The starting design was a 120-residue nanobody set against a dienelactone hydrolase domain-containing protein from the Terrabacteria group. All structures and effects on binding came from a computational model and its assessment of the interface, and none was measured.

Target sequence: MQHTAKVAVMGYCMGGALTVLAAVHVSELDAAVCWYGVPPEAAGDTSTIAIPFQGHFALNDAFFPIDQADALEAKLEAGNVTYECYRYEAQHAFGNENNDIYDPVATQQAWERSLAFLSTHLLANPTANP

Starting nanobody sequence: EVQLAESGGGLVEPGGSLRLSCAASGRVEDILSMGWGRQAPGKQRELVATIRKDGKESYVDSVKGRFTISRDNAKNTVYLQMNSLKPEDTAVYYCNALSQYGDGPSKLSWGQGTQVTVSS

Predicted complex (target, then binder):
């Protein structure tokens, strides 16, 4: 068997919701990073996610109310998913530089966390490759 | 860390009522929401109701209209009023708190649980 490069999915808003569903349904993925998106619970059982998952959610999100992220996190925890979630004092789409709601501090934090998470999980055996 | 203490469980007939309470102690200032989950025999634990710091409530569909969550901020205590109880509500009920500390990710904390049994 040939060991290929690891693959992650990252998405924002509706793309974030699709990223969560990809983590449920697409077995070829190795990690997922979601920014401020939550899919309907009926679309997939997130407790079955078998890859590392990271979520970034806005406390004041009018499009995906934070209660949806709370429910998602409870499902991840119940499924013993390898996950981490972060909540920001920000609004939906806080990472969009072209929007009045852009939050540069929250965006910088979420971006740094996204890169560190992906580095950790896409380089799965760093001690095996000195 | 957050410590959670539940009480109020018991045996009740179908159609009856119970009121659960949960007191939080420890690092309560960083709690974003408190709530209740439940675990029936052989099933995965499910979230039942939550109440955010700002008072916004959320419920799973199976309990809407029957269960009411409330909070006493001065006591860091949440309550779950359970009315019109059904045998399928039988479970261990766990208080939870969702916290976020500084630079760390969010964390769910759970109490030890209190048994609710609904049977005729």

Residues were numbered sequentially along each chain, without an antibody numbering scheme. The binder's CDR3 lay along the target strand spanning E84 to R87, while CDR2 and several framework residues met the neighbouring helix, from I66 to E77. This design served as the first lead.

Trial 1 introduced R52F+S106M. In CDR2, R52 had hydrogen-bonded to the backbone of target L59 and rested against I66; in CDR3, S106 had hydrogen-bonded to target E73, R87 and the C85 backbone. The variant's predicted affinity came out far behind the current lead's. No reliable complex emerged, possibly because both hydrophobic replacements gave up side-chain hydrogen bonds.

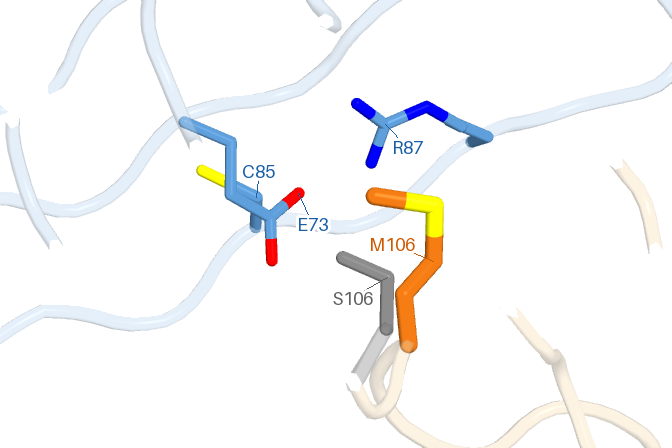
S106M overlaid on the earlier pose, with the old side chain in gray, the new in orange, and target E73, C85 and R87 in blue. These views use one predicted model apiece and draw its polar contacts as dashes; some don't hold up in repeat predictions, and the text doesn't count them.

Trial 2, S33R+S106N, altered the same serine and a CDR1 serine that only grazed target D70. Once these mutations were introduced, the modelled interaction weakened sharply. The binder could not be placed with confidence. Asparagine may have been too long for the serine's bonding geometry, although the bulky arginine could equally have been responsible.

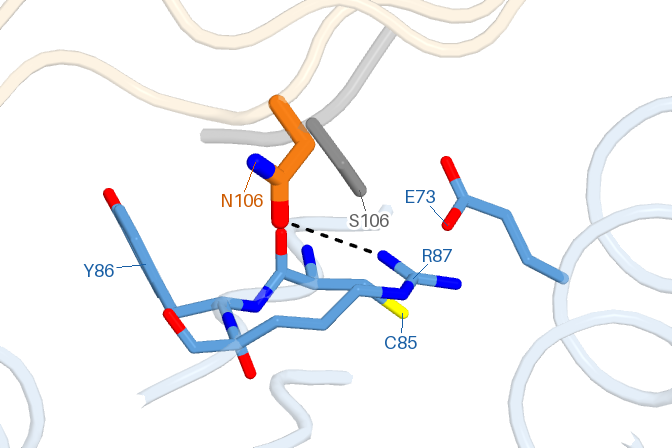
S106N with target E73, C85, Y86 and R87.

In trial 3, P105L+S106F replaced S106 together with the adjacent proline, which had lain against target E84 and Y86. Binding was expected to be far weaker than the current lead's, and no dependable pose was found. Disruption of the S106 hydrogen bonds was a plausible common cause in these three trials, but none had changed that residue alone.

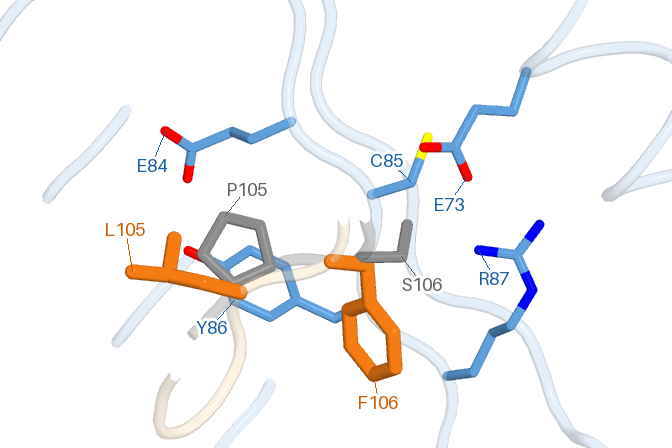
P105L+S106F overlaid on the earlier pose, with target E73, E84, C85, Y86 and R87.

Trial 4 made the single mutation R52P, removing the arginine that reached target L59 and I66. Computed affinity fell far behind that of the current lead, and the binder's position became uncertain. Proline could not supply the arginine's hydrogen bond and may also have distorted CDR2.

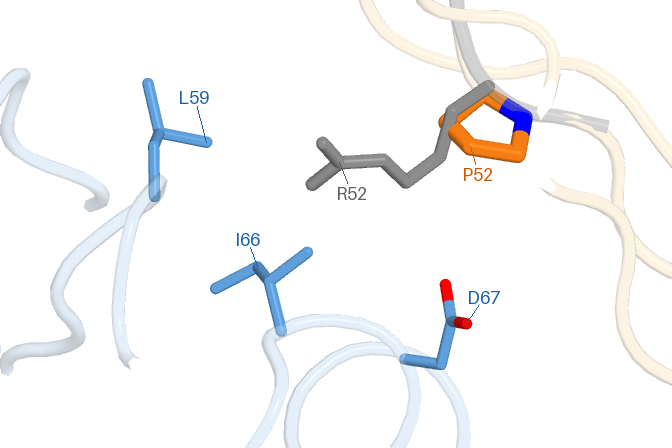
R52P overlaid on the earlier pose, with target L59, I66 and D67.

Trial 5, S58H, changed a CDR2 serine that sat against D67 on the target helix. With histidine in place, the predicted interaction weakened greatly. There was no trustworthy complex to inspect, but the ring may have needed more room than the helix allowed.

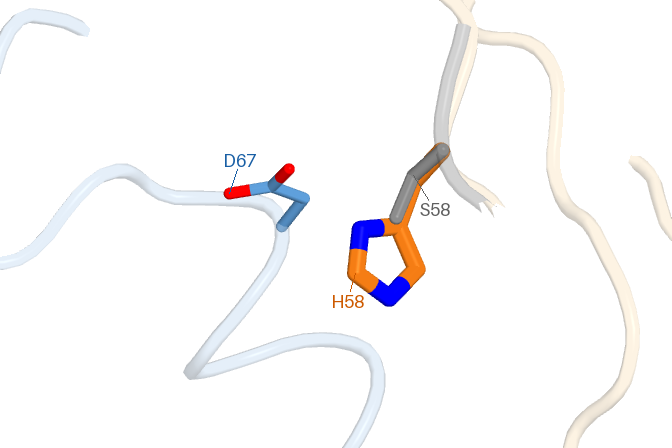
S58H beside target D67.

Trial 6 tested L32H in CDR1, where leucine had leaned on target R87. The variant was expected to bind much more weakly than the current lead, and it found no settled orientation. A polar ring was perhaps a poorer partner than leucine for the aliphatic stem of the arginine.

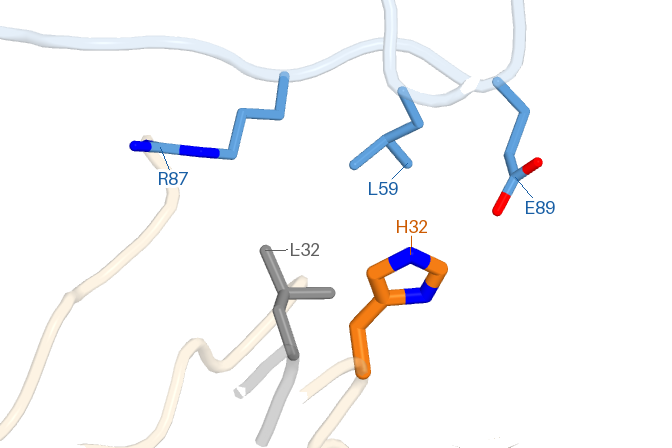
L32H with target L59, R87 and E89.

Trial 7 brought D103P+G104L into CDR3. The D103 backbone had hydrogen-bonded to target R113, while G104 had only brushed Y86. Set against the current lead, predicted affinity came out behind. Both contacts persisted and so did not explain the decline; stiffening the loop, through either gaining proline or losing glycine, was one possibility.

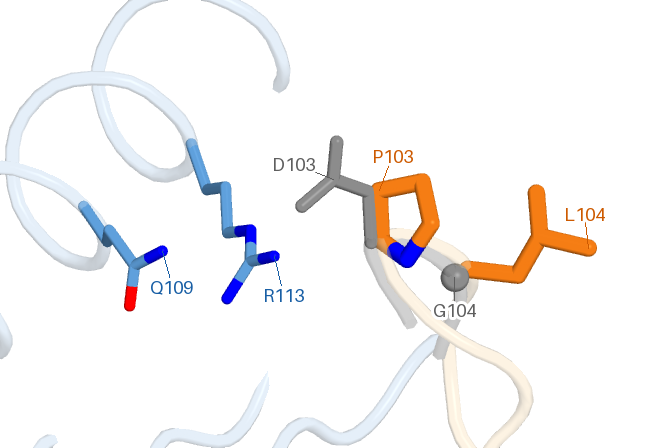
D103P+G104L with target Q109 and R113.

Trial 8, L108F, replaced a CDR3 leucine lying across E73, A74 and E77 of the target helix. The modelled interaction strengthened, and the variant became the current lead. F108 rested on E73 and A74, while binder L47 gained packing against target D70 and binder S106 against R87. The salt bridge from binder R45 to target E77 was lost. The broader ring probably seated the binder better on the surface around the small alanine.

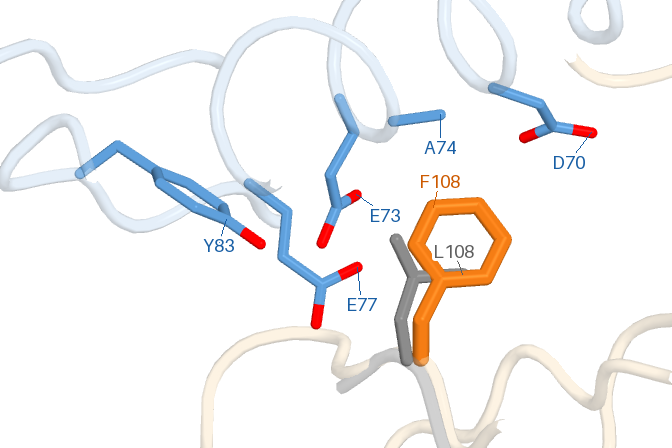
L108F with target D70, E73, A74, E77 and Y83.

Trial 9 added D103G+P105T to the L108F design, altering the residue whose backbone bonded to target R113 and the proline against E84 and Y86. Expected binding was far weaker than the current lead's, with no reliable placement. Together the mutations may have made CDR3 too flexible, though their effects could not be separated.

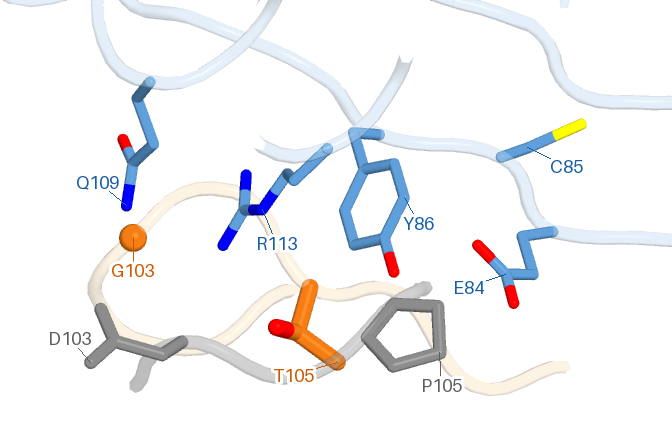
D103G+P105T with target E84, C85, Y86, Q109 and R113.

In trial 10, L98P replaced a CDR3 leucine that lay against target R87. Predicted affinity trailed the current lead's by a wide margin. P98 merely grazed target D70, which F108 now also touched, and neither position 98 nor S106 packed against R87 any longer. Loss of this cover for the arginine, perhaps with backbone strain, was the likely cost.

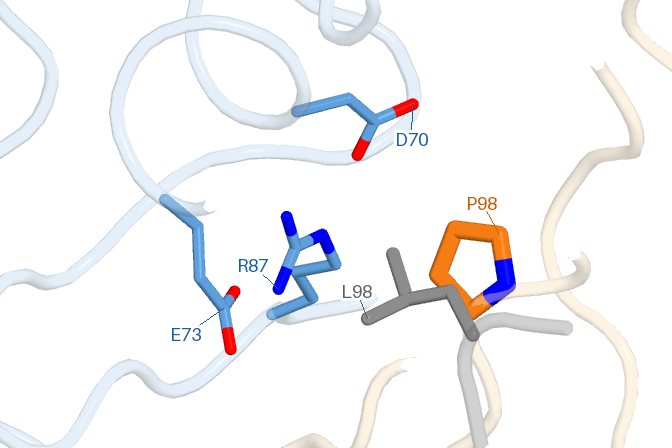
L98P with target D70, E73 and R87.

Trial 11, L98G+S106V, changed two binder residues that contacted target R87, the serine also bonding to E73 and C85. Once both were introduced, the computed interaction weakened severely, leaving the complex poorly defined. Glycine offered no side chain for packing and valine no hydroxyl, and either loss might have sufficed.

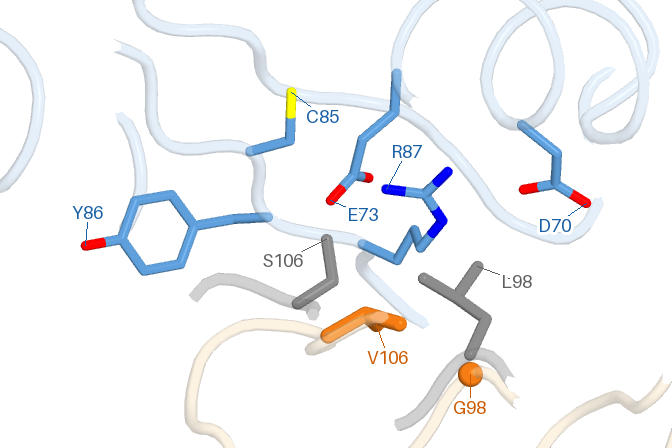
L98G+S106V overlaid on the earlier pose, with target D70, E73, C85, Y86 and R87.

Trial 12 tested L98W, putting an aromatic ring in place of the leucine against target R87. Binding was predicted to be far weaker than the current lead's, and no convincing arrangement was obtained. Hydrophobicity alone seemed insufficient here, and the size and shape of leucine probably mattered.

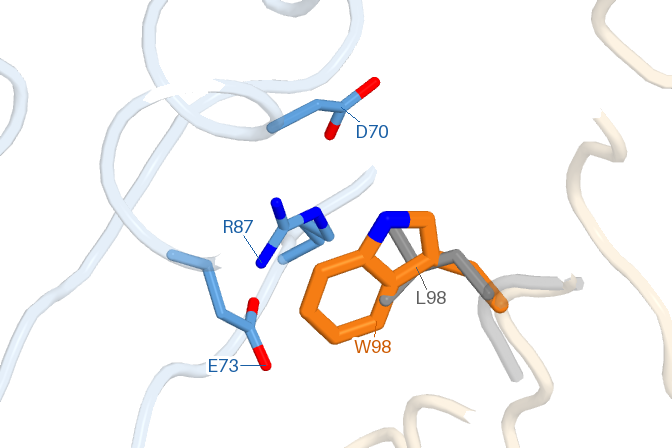
L98W overlaid on the earlier pose, with target D70, E73 and R87.

Trial 13 introduced V28T+K56R, in CDR1 and CDR2 respectively. Neither residue held a consistent target contact in the current lead, although K56 had formed a salt bridge with target D67 in the starting design. The variant's predicted affinity came out ahead, and both mutations were carried forward alongside L108F. R56 hydrogen-bonded to the backbone of target L59, whereas T28 made no lasting contact. Elsewhere, binder R52 came near the like-charged target R87, and S106 lost its packing on that residue. The new bond, well suited to a guanidinium group, was the likeliest source of the gain, but K56R was not tested alone.

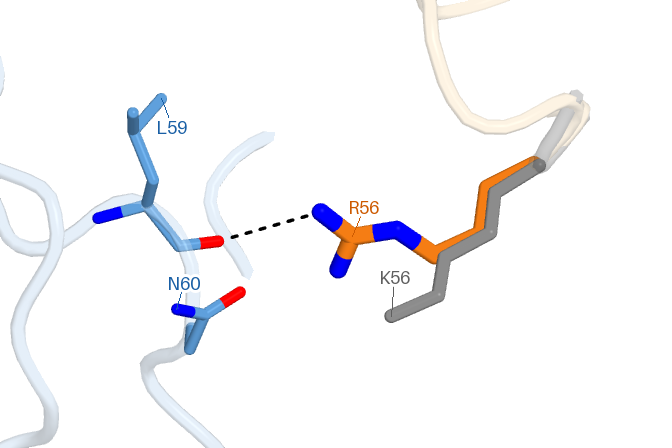
K56R with target L59 and N60.

Trial 14, D103N, removed the charge from the residue whose backbone bonded to target R113. The modelled interaction persisted essentially unaltered, and the current lead was kept. N103 retained the backbone bond and added another hydrogen bond to R113, while the close approach of binder R52 to target R87 disappeared. These seemingly favourable changes brought no evident benefit.

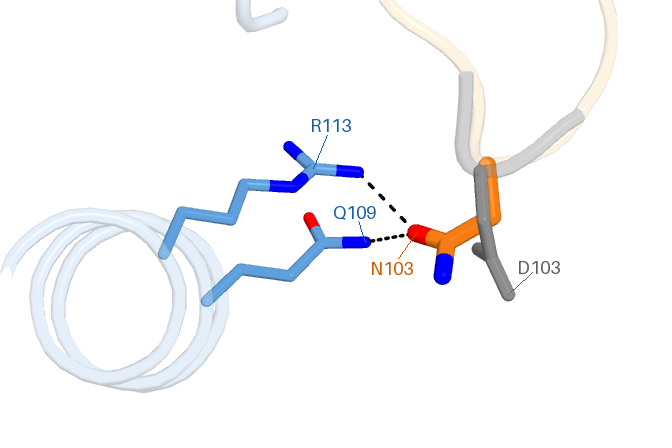
D103N with target Q109 and R113.

Trial 15 placed a shorter side chain at the same position facing target R113, through D103S. Expected binding was on par with the current lead's, and the mutation was not adopted. The backbone bond again survived, suggesting that it mattered more than the side chain. Binder R52 no longer approached target R87, and R56 lost its bond to L59, which cast some doubt on that bond's importance.

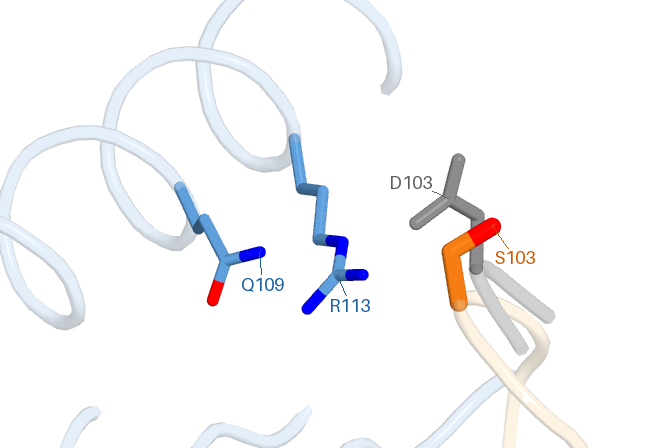
D103S with target Q109 and R113.

Trial 16, S33F+L98Y, replaced the serine that skimmed target D70 and the leucine against R87. Computed affinity came out far behind the current lead's, and the binding geometry was unresolved. Crowding at position 98 would have agreed with the tryptophan result, though F33 may also have contributed.

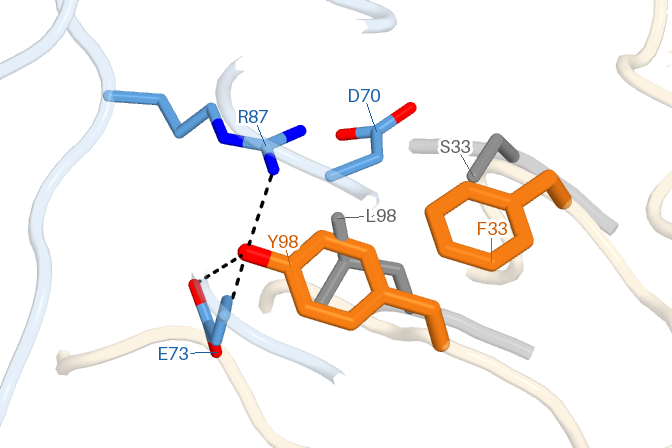
S33F+L98Y with target D70, E73 and R87.

Trial 17 introduced P105K where proline had rested on target E84 and Y86. The predicted interaction stayed about as strong, so the current lead stood. K105 kept contact with Y86 but formed no salt bridge with E84. Binder Q44 exchanged target S47 for D45 and binder R45 met A78, while L32 lost its packing on R87 and R52 on I66. These shifts may have cancelled out, and proline itself appeared dispensable.

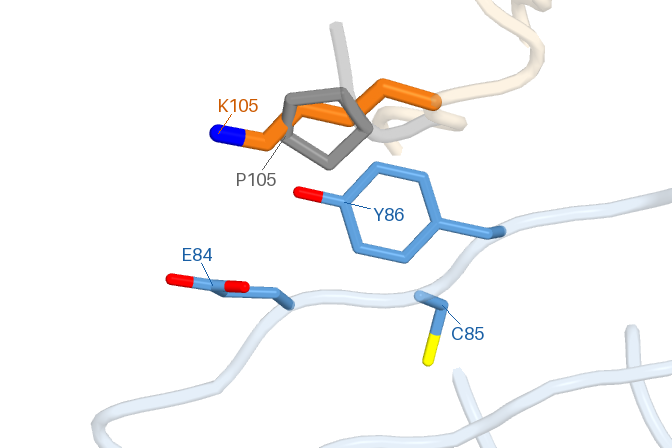
P105K with target E84, C85 and Y86.

The best design overall was that of trial 13, carrying V28T+K56R+L108F. It was predicted to bind far better than the starting design, with a confidently modelled interface.

Final nanobody sequence: EVQLAESGGGLVEPGGSLRLSCAASGRTEDILSMGWGRQAPGKQRELVATIRKDGRESYVDSVKGRFTISRDNAKNTVYLQMNSLKPEDTAVYYCNALSQYGDGPSKFSWGQGTQVTVSS

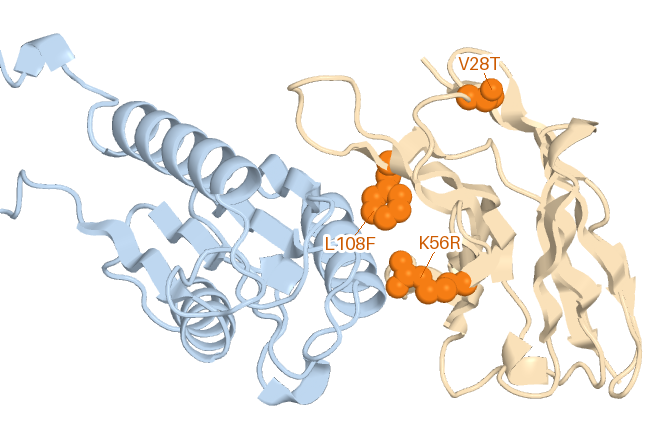
The final complex, with the target in pale blue, the binder in pale orange, and the side chains changed by V28T+K56R+L108F as orange spheres.

Taken together, the predictions favoured a binder that engaged both the target strand and its neighbouring helix. On the strand, they favoured leucines at binder positions 32 and 98 against target R87, and a small hydroxyl side chain at 106 bonding to E73, C85 and R87, although the evidence for serine came only from paired mutations. Along the helix, they favoured phenylalanine at 108 over E73 and A74, a small polar residue at 58 beside D67, and arginine at 52, which in the final model lay against I66 and formed a salt bridge with D70. Arginine at 56 was a probable further asset, and framework residues Q44, L47 and W110 supplied contacts that were never tested by mutation.

Positions 103 and 105 accepted some single polar replacements that preserved contact with target R113 and Y86, but without predicted gain. The predictions disfavoured proline at 52 or 98, histidine at 32 or 58, large aromatic rings at 98, and every paired mutation tried that involved positions 103 to 106.